The most distinctive residue at this site is a lysine on a helix, which the starting antibody meets with a salt bridge, an aromatic ring and backbone hydrogen bonds. It belongs to our target, a phage head-tail adapter protein from Flavobacteriaceae. None of these binders has been made or assayed; structures and outcomes alike are computed.

Target: MKSKFYPGELKTRIKIIEEITTSSPTGEPVKTAQIFASCYANQFDVKGSEDEDGKIRFLFDVGFVVRYNKNFIKGQINGMQIEDTDGFKYNIVSVISKIPKRYLQINAIRSE

Starting antibody Fv: VH: QVQLQQSGAELVKPGASVKLSCKASGYDFTGFYIYWVKQRPGQGLEWIGEIDPGDGDTNFNEKFKSKATLTVDKSSSTAYMQLSSLTSEDSAVYYCTRNIIRLYWGQGTLVTVSA VL: DIQMTQSPASLSVSVGETVTITCRASENIEDDLAWYQQKQGKSPQLLVYAADDRLDGVPSRFSGSGSGTQYSLKINSLQSEDFGSYYCQHSDDDRATFGGGTKLEIK

Modelled complex:
């Protein structure tokens, strides 16, 4: 597990994307991606640790450390996606405090 | 889809109060801050303040602290702004928005203060 | 509080011309700056976020640039639908701050 962070490591720009369902003129559902936020992040892969049963437990594959933003801690970005500059997408699982009122960690699972 | 529907235009006398509404739909109302913004005719945009619909916590531009009161009704997904002690300086269009970079805007409510 | 100083306050220009609108922040805002277009009688509409990211569907003649304390919106080869008012905006945890606006009028 990464246990160390400092501000100079926020080098990756990410987008947080919400999905809105709208109706077409014919009534058919249309899903539309909308930008919710963009910020700089430190992206890191989660290294597994073995539990007592020999099972590696991962609740997420990738972490993103970002500056504190009160709009990220209400639970509403859970289920939104992160897109990085290379176009890879990650489904947000949770947000935790990394350093109170200074930095957050967004935990995500890589999608396609 | 995200929609913020604001109440209709108001014509009020100086010294009175008015309460504007902003009904939200298409998202979880309690999960996102609501901002209020003032725009006088032919002038720019001024941020008034914000409310967290989850717990009712507010934050204000100091200029508007004594002018505006923000509340919510969770059961109707409606945010309210009350403007007190109205003067001609309060004549403006007032918008509500859902935060943050991608602001979703209400259509605006025109308030006219006329003697 | 962060102050946003936008210039010019107004411009009178012709279709086909190129326009640059600037926004200066009182301190480093780390590219956390958006540009909005507002047409008469309408709500503002997002054009650019994160200083230089154009919203999908916004014409490529709009481009944002800048870093630190100085930011610009450039409109190449103006079209008739581009006339209106433009605002820069920065948000932090405590508030939203708008620039004073630029009114773009047909000459």
């Amino acid at each position: 597990m990464k246990s160390k962070f400092y501000p100079g490591e926020l080098k990756t720009r990410i987008k947080i994307i919400e999905e809105i369902t709208t109706s077409s003129p014919t009534g058919e559902p249309v899903k539309t991606a909308q930008i919710f936020a963009s910020c700089y992040a430190n992206q890191f892969d989660v290294k597994g640790s073995e539990d007592e049963d020999g099972k590696i437990r991962f609740l997420f594959d990738v972490g993103f450390v970002v500056r504190y933003n009160k709009n990220f801690i209400k639970g509403q970005i859970n289920g939104m996606q992160i897109e990085d500059t290379d176009g890879f997408k990650y489904n947000i699982v949770s947000v935790i405090s990394k350093i109170p009122k200074r930095y957050l960690q967004i935990n995500a699972i890589r999608s396609e | 889809q995200v929609q913020l529907q604001q109440s209709g235009a108001e014509l009020v006398k100086p010294g009175a109060s008015v309460k504007l509404s902003c009904k939200a739909s298409g998202y979880d109302f309690t999960g996102f801050y609501i901002y209020w913004v003032k725009q006088r005719p032919g002038q720019g945009l001024e941020w008034i303040g914000e409310i967290d619909p989850g717990d009712g916590d507010t934050n204000f531009n100091e200029k508007f602290k004594s002018k505006a009161t923000l509340t919510v009704d969770k059961s109707s997904s409606t945010a309210y702004m009350q403007l007190s002690s109205l003067t001609s300086e309060d004549s403006a269009v007032y918008y509500c928005t859902r935060n943050i970079i991608r602001l979703y805007w209400g259509q605006g409510t025109l308030v006219t203060v006329s003697a | 509080d962060i102050q946003m100083t936008q210039s010019p306050a107004s411009l009178s220009v012709s279709v086909g011309e190129t326009v640059t609108i600037t926004c200066r922040a009182s301190e480093n805002i780390e590219d956390d700056l958006a540009w909005y277009q507002q047409k008469q009688g309408k709500s503002p509409q997002l054009l650019v976020y994160a200083a230089d990211d154009r919203l999908d569907g916004v014409p490529s003649r709009f481009s944002g640039s800048g870093s630190g304390t100085q930011y610009s919106l450039k409109i190449n080869s103006l079209q008739s639908e581009d006339f209106g008012s433009y605002y820069c905006q920065h948000s932090d945890d405590d508030r939203a701050t708008f620039g004073g606006g630029t009114k773009l009028e047909i000459k």

Binder residues carry H: for the heavy chain or L: for the light, and target residues have no prefix. Numbering is sequential along each chain. Every trial starts from the baseline, the best design so far.

## Trial 1: A ring and two charges

What happens with H:Tyr33Thr/H:Arg98Glu/L:Glu30Asp? The variant is predicted to bind far more weakly. In the baseline, H:Tyr33 in CDR-H1 rests against Lys70, Asn71 and Lys74, H:Arg98 in CDR-H3 pairs with Glu18, and L:Glu30 in CDR-L1 pairs with Arg67. The variant cannot be placed reliably. An acid facing Glu18 could be repelled, but no swap is isolated.

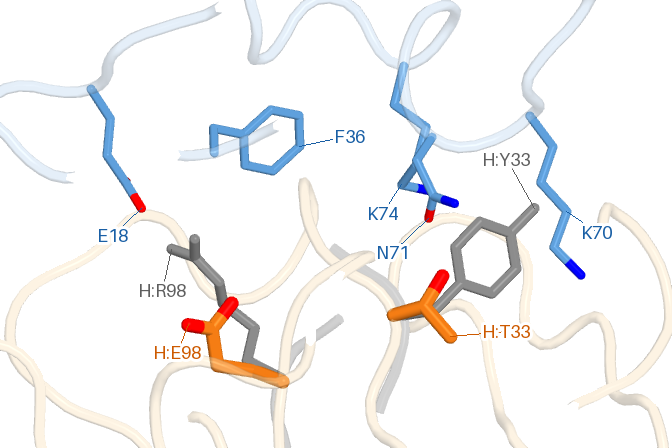
H:Tyr33Thr/H:Arg98Glu laid onto the baseline pose near Glu18, Lys70 and Asn71, with old side chains gray, new ones orange and target residues blue. Each close-up shows one of several predicted models, with close polar atoms joined by dashes; some don't hold up in repeat predictions, and the text doesn't count them.

## Trial 2: Close chemical relatives

How does H:Ile100Val/L:Asp53Glu/L:Asp93Asn fare? It comes out ahead in the prediction, and all three swaps enter the baseline. In CDR-H3, valine keeps the contact with Asn71 and adds Phe36 and Ala37. In CDR-L2, the longer acid still bridges to Arg13 and Lys15.

In CDR-L3, asparagine gives up contact with Asn69, keeps the hydrogen bonds with Lys70 and adds one to the Tyr68 backbone. Its amide can donate to a backbone carbonyl, which a carboxylate cannot, though this trial alone cannot assign credit.

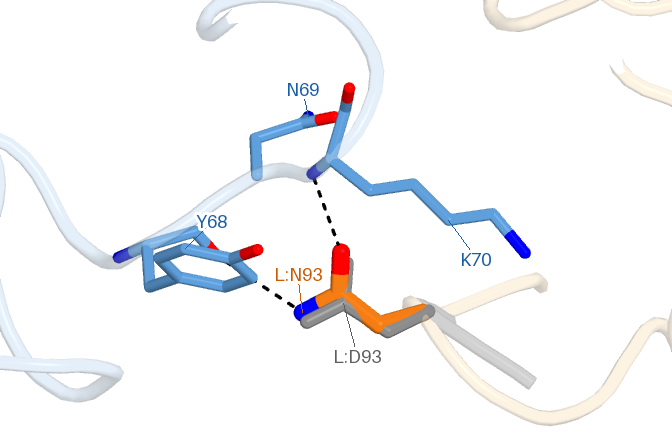
L:Asp93Asn beside Tyr68, Asn69 and Lys70.

## Trial 3: A CDR-H1 hydroxyl

What does removing a hydroxyl with H:Tyr33Phe do? The modelled interaction gets much weaker. Both rings lie against Lys70, while elsewhere L:Asp31 stops packing against Tyr40. The local contacts do not explain so large a loss.

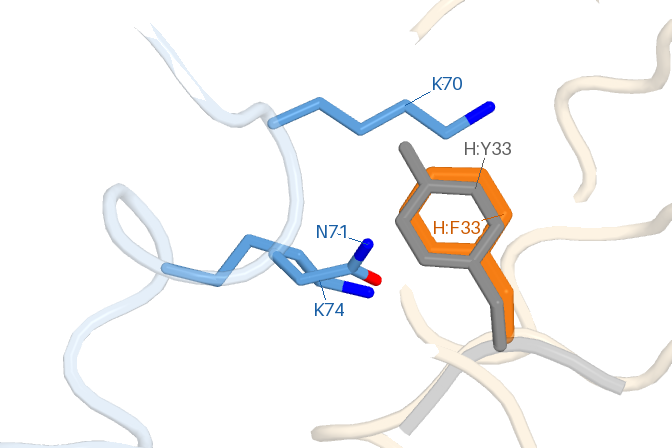
H:Tyr33Phe with Lys70, Asn71 and Lys74.

## Trial 4: Smaller heavy-chain residues

Where does H:Tyr35Val/H:Arg98Lys/H:Ile101Thr land? It is far inferior by the score. In the baseline, H:Tyr35 only grazes Asn71, H:Arg98 bridges to Glu18, and H:Ile101 covers Ile35, Phe36 and Ala37. Polar threonine may suit that greasy patch poorly, but no dependable structure emerges to check this.

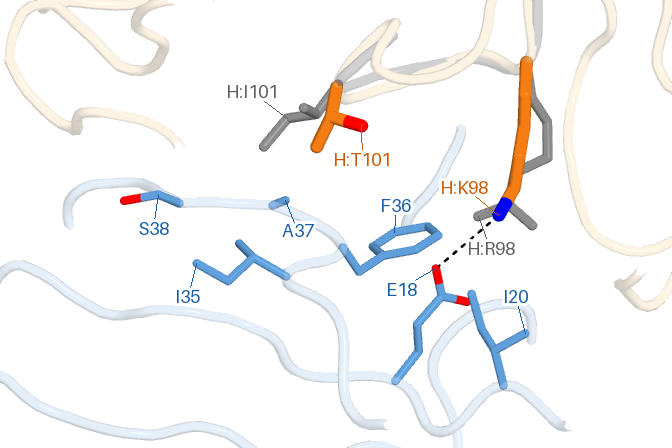
H:Arg98Lys/H:Ile101Thr near Glu18, Ile35, Phe36 and Ala37.

## Trial 5: Three loops at once

What follows from H:Gly31Lys/H:Val100Ala/L:Asn93Asp? The predicted effect is strongly negative, and the variant's placement is uncertain. Lysine adds bulk and charge where glycine just brushes Gln76. Alanine offers less surface to Phe36, Ala37 and Asn71, and aspartate removes the amide facing Tyr68. Any of these could contribute.

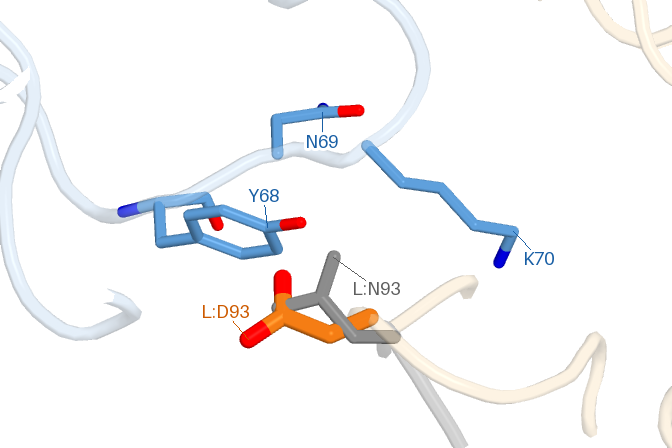
L:Asn93Asp near Tyr68, Asn69 and Lys70.

## Trial 6: Amide or acid

And L:Asn93Asp by itself? It comes out far behind in the prediction. Aspartate keeps the hydrogen bonds with Lys70 and touches Asn69, but loses both the packing and the backbone hydrogen bond at Tyr68. With the swap isolated, we can infer that this stretch of backbone prefers a side-chain donor.

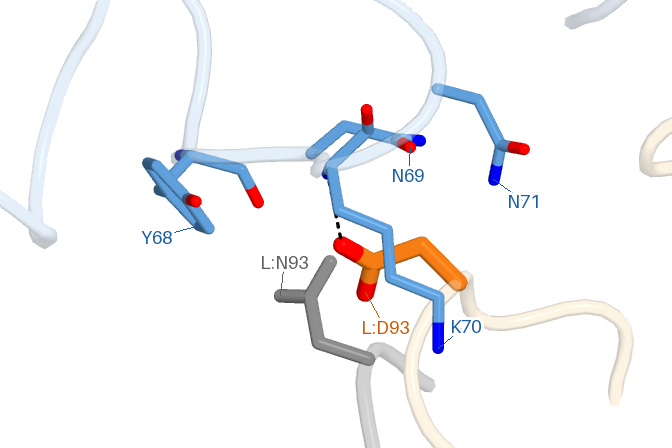
L:Asn93Asp alongside Tyr68, Asn69, Lys70 and Asn71.

## Trial 7: A framework tyrosine

How does the design respond to L:Tyr49Phe? Binding is predicted to be much weaker. This framework tyrosine lies against Ile35 and Ser38, and without its hydroxyl the model finds no convincing arrangement. A polar tip may suit the surroundings of Ser38, although the baseline shows no hydrogen bond to confirm it.

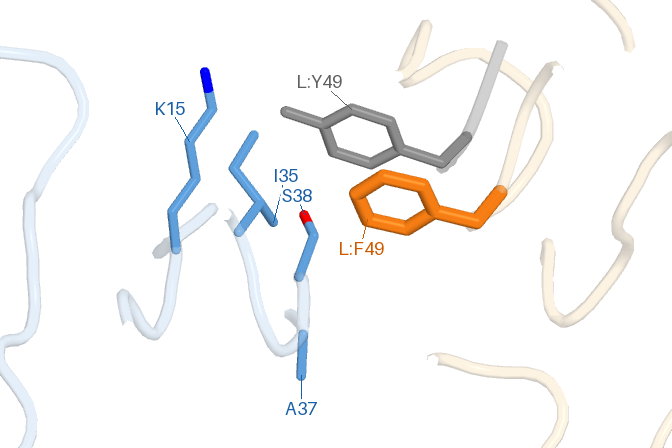
L:Tyr49Phe with Lys15, Ile35, Ala37 and Ser38.

## Trial 8: Redistributing bulk

What should we expect of H:Asn99Ile/H:Val100Tyr/L:Tyr49Asn? The modelled interaction gets far weaker, with no trustworthy structure. Isoleucine lacks the amide of H:Asn99, which hydrogen-bonds to Asn71. Tyrosine may crowd the space valine fills by Phe36, and the light chain loses its ring against Ile35. These effects cannot be separated.

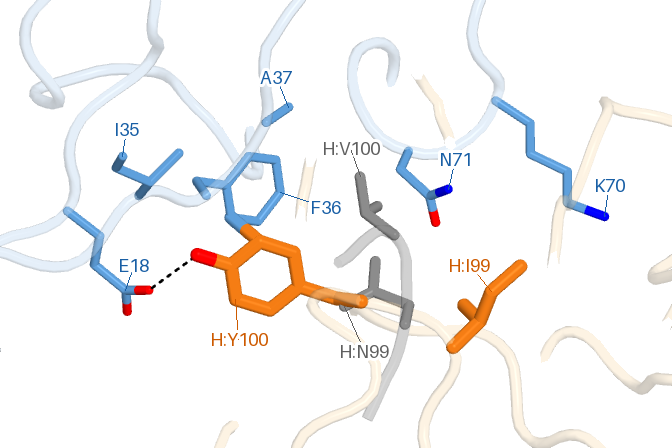
H:Asn99Ile/H:Val100Tyr near Phe36, Ala37 and Asn71.

## Trial 9: Three acidic positions

Which way does H:Glu50Arg/L:Glu30Asp/L:Asp31Tyr move the design? By the score it is far inferior. The baseline pairs H:Glu50 in CDR-H2 with Lys70, L:Glu30 with Arg67, and L:Asp31 with Arg13 and Tyr40. The new contacts are uncertain, but reversing, shortening and removing acids plausibly spoils the match to this basic surface.

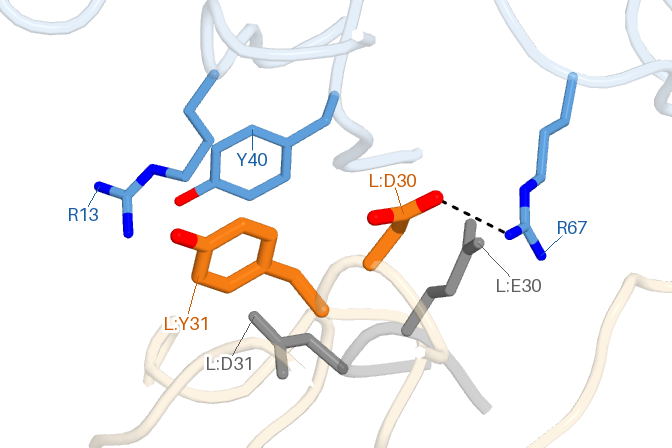
L:Glu30Asp/L:Asp31Tyr with Arg13, Tyr40 and Arg67.

## Trial 10: An indole in CDR-H3

What comes of H:Arg102Trp? The variant is predicted to bind much more tightly and becomes the baseline. Neither side chain holds a lasting contact with the target, but neighboring H:Ile101 gains a backbone-to-backbone hydrogen bond with Phe36. The benefit may be indirect: tryptophan could settle the loop against the target strand, or losing a positive charge could help near a basic surface.

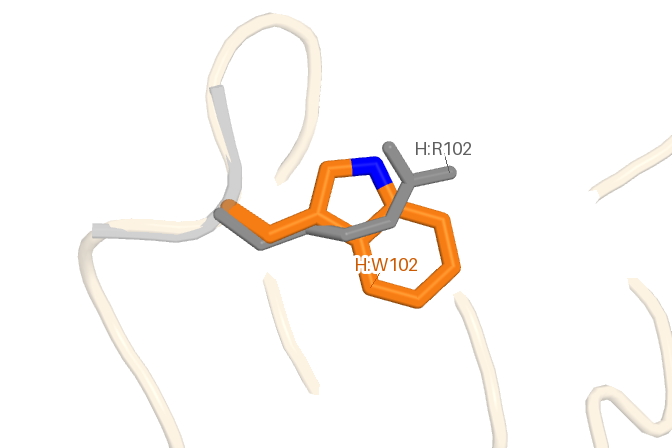
H:Arg102Trp, with no target residue close enough to draw.

## Trial 11: A charge in CDR-H1

How does H:Tyr33Glu compare? The predicted effect is negative. Glutamate forms a salt bridge with Lys70 but gives up the ring's packing against Lys70 and Asn71. Since H:Glu50 already pairs with that lysine, another acid may add too little to compensate.

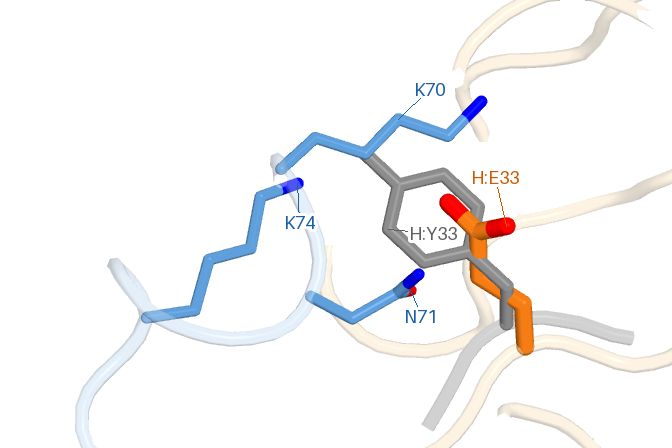
H:Tyr33Glu beside Lys70, Asn71 and Lys74.

## Trial 12: Three aromatic rings

What about H:Glu50Tyr/H:Ile101Phe/L:Glu30Tyr? It falls far behind in the prediction and has no reliable binding position. The tyrosines remove the charges that pair with Lys70 and Arg67, and phenylalanine may fit poorly where isoleucine meets Ile35, Phe36 and Ala37. We cannot tell which matters most.

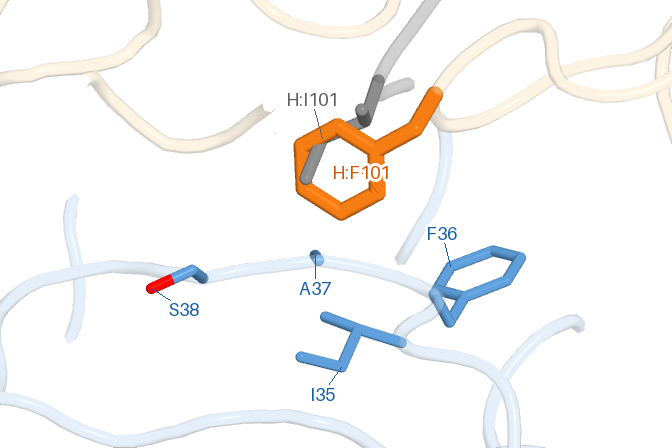
H:Ile101Phe near Ile35, Phe36, Ala37 and Ser38.

## Trial 13: Acid length in CDR-L2

What does shortening an acid with L:Glu53Asp do? Predicted binding is essentially unchanged, so the baseline keeps glutamate. Either acid bridges to Arg13 and Lys15, suggesting that length matters little here.

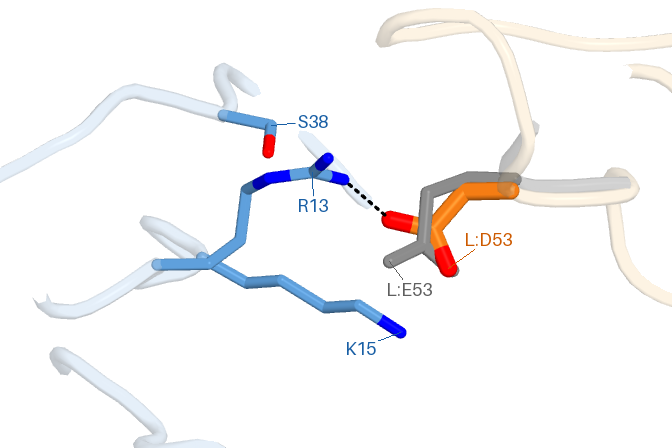
L:Glu53Asp with Arg13, Lys15 and Ser38.

## Trial 14: Branched side chains and a serine

Where does H:Val100Ile/H:Leu103Val/L:Asp52Ser leave us? It comes out about level in the prediction and is not carried forward. Isoleucine retains Ala37 and Asn71 but loses Phe36, and H:Val103 meets Gln34 as leucine does. Serine drops the salt bridge to Arg13. L:Asp31 and L:Glu53 lose theirs too, but L:Asp32 gains one, perhaps compensating.

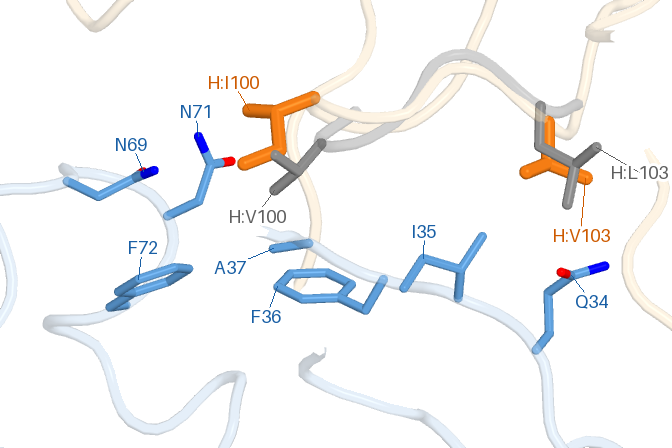
H:Val100Ile/H:Leu103Val near Gln34, Phe36, Ala37 and Asn71.

## Trial 15: Two glutamates and a valine

How does H:Tyr33Glu/H:Leu103Val/L:Asn93Glu perform? The modelled interaction gets weaker. H:Glu33 trades the ring's packing for a salt bridge, this time to Lys74, and H:Val103 still touches Gln34. L:Glu93 stays against Lys70 but loses the Tyr68 backbone bond, as aspartate does. The blame cannot be divided.

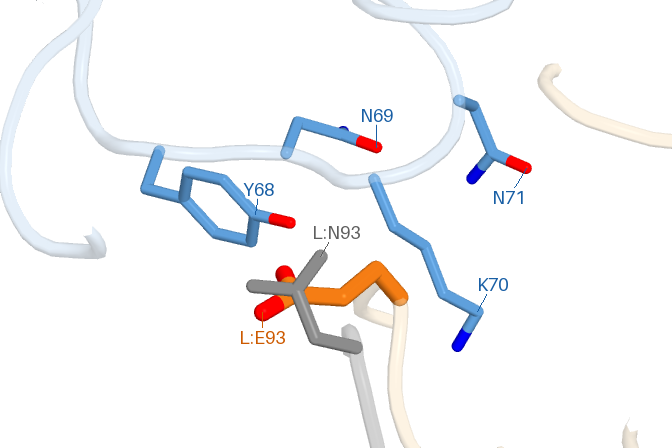
L:Asn93Glu beside Tyr68, Asn69, Lys70 and Asn71.

## What the target asks of a binder

The best design comes from trial 10 and carries H:Ile100Val/H:Arg102Trp/L:Asp53Glu/L:Asp93Asn. It is predicted to bind far more tightly than the start, with a confidently modelled interface.

Final design: VH: QVQLQQSGAELVKPGASVKLSCKASGYDFTGFYIYWVKQRPGQGLEWIGEIDPGDGDTNFNEKFKSKATLTVDKSSSTAYMQLSSLTSEDSAVYYCTRNVIWLYWGQGTLVTVSA VL: DIQMTQSPASLSVSVGETVTITCRASENIEDDLAWYQQKQGKSPQLLVYAADERLDGVPSRFSGSGSGTQYSLKINSLQSEDFGSYYCQHSDNDRATFGGGTKLEIK

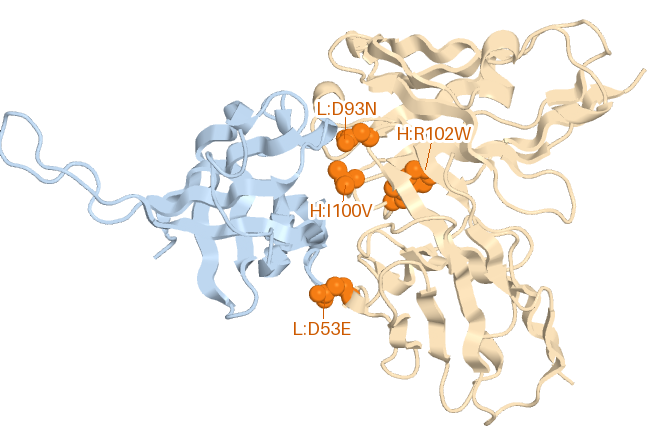
The final complex, with the target pale blue, the binder pale orange and side chains that differ from the start as orange spheres.

Around Lys70, the predictions favor tyrosine at H:33 for packing and a neutral amide at L:93 for the Tyr68 backbone. On the Ile35, Phe36 and Ala37 patch, they favor valine or isoleucine at H:100 and isoleucine at H:101, with tyrosine at L:49 alongside and tryptophan over arginine at H:102.

The favored designs also match the target's charges: H:Glu50 faces Lys70, H:Asp52 and H:Asp55 face Lys74, L:Glu30 faces Arg67, several light-chain acids meet Arg13 and Lys15, and H:Arg98 answers Glu18. Support for these pairs comes mostly from modelled contacts and combined swaps, and either acid serves at L:53.

The clearest things to avoid, by these predictions, are removing the hydroxyl from H:Tyr33 or L:Tyr49 and placing an acid at H:33 or L:93, even with a lysine close by.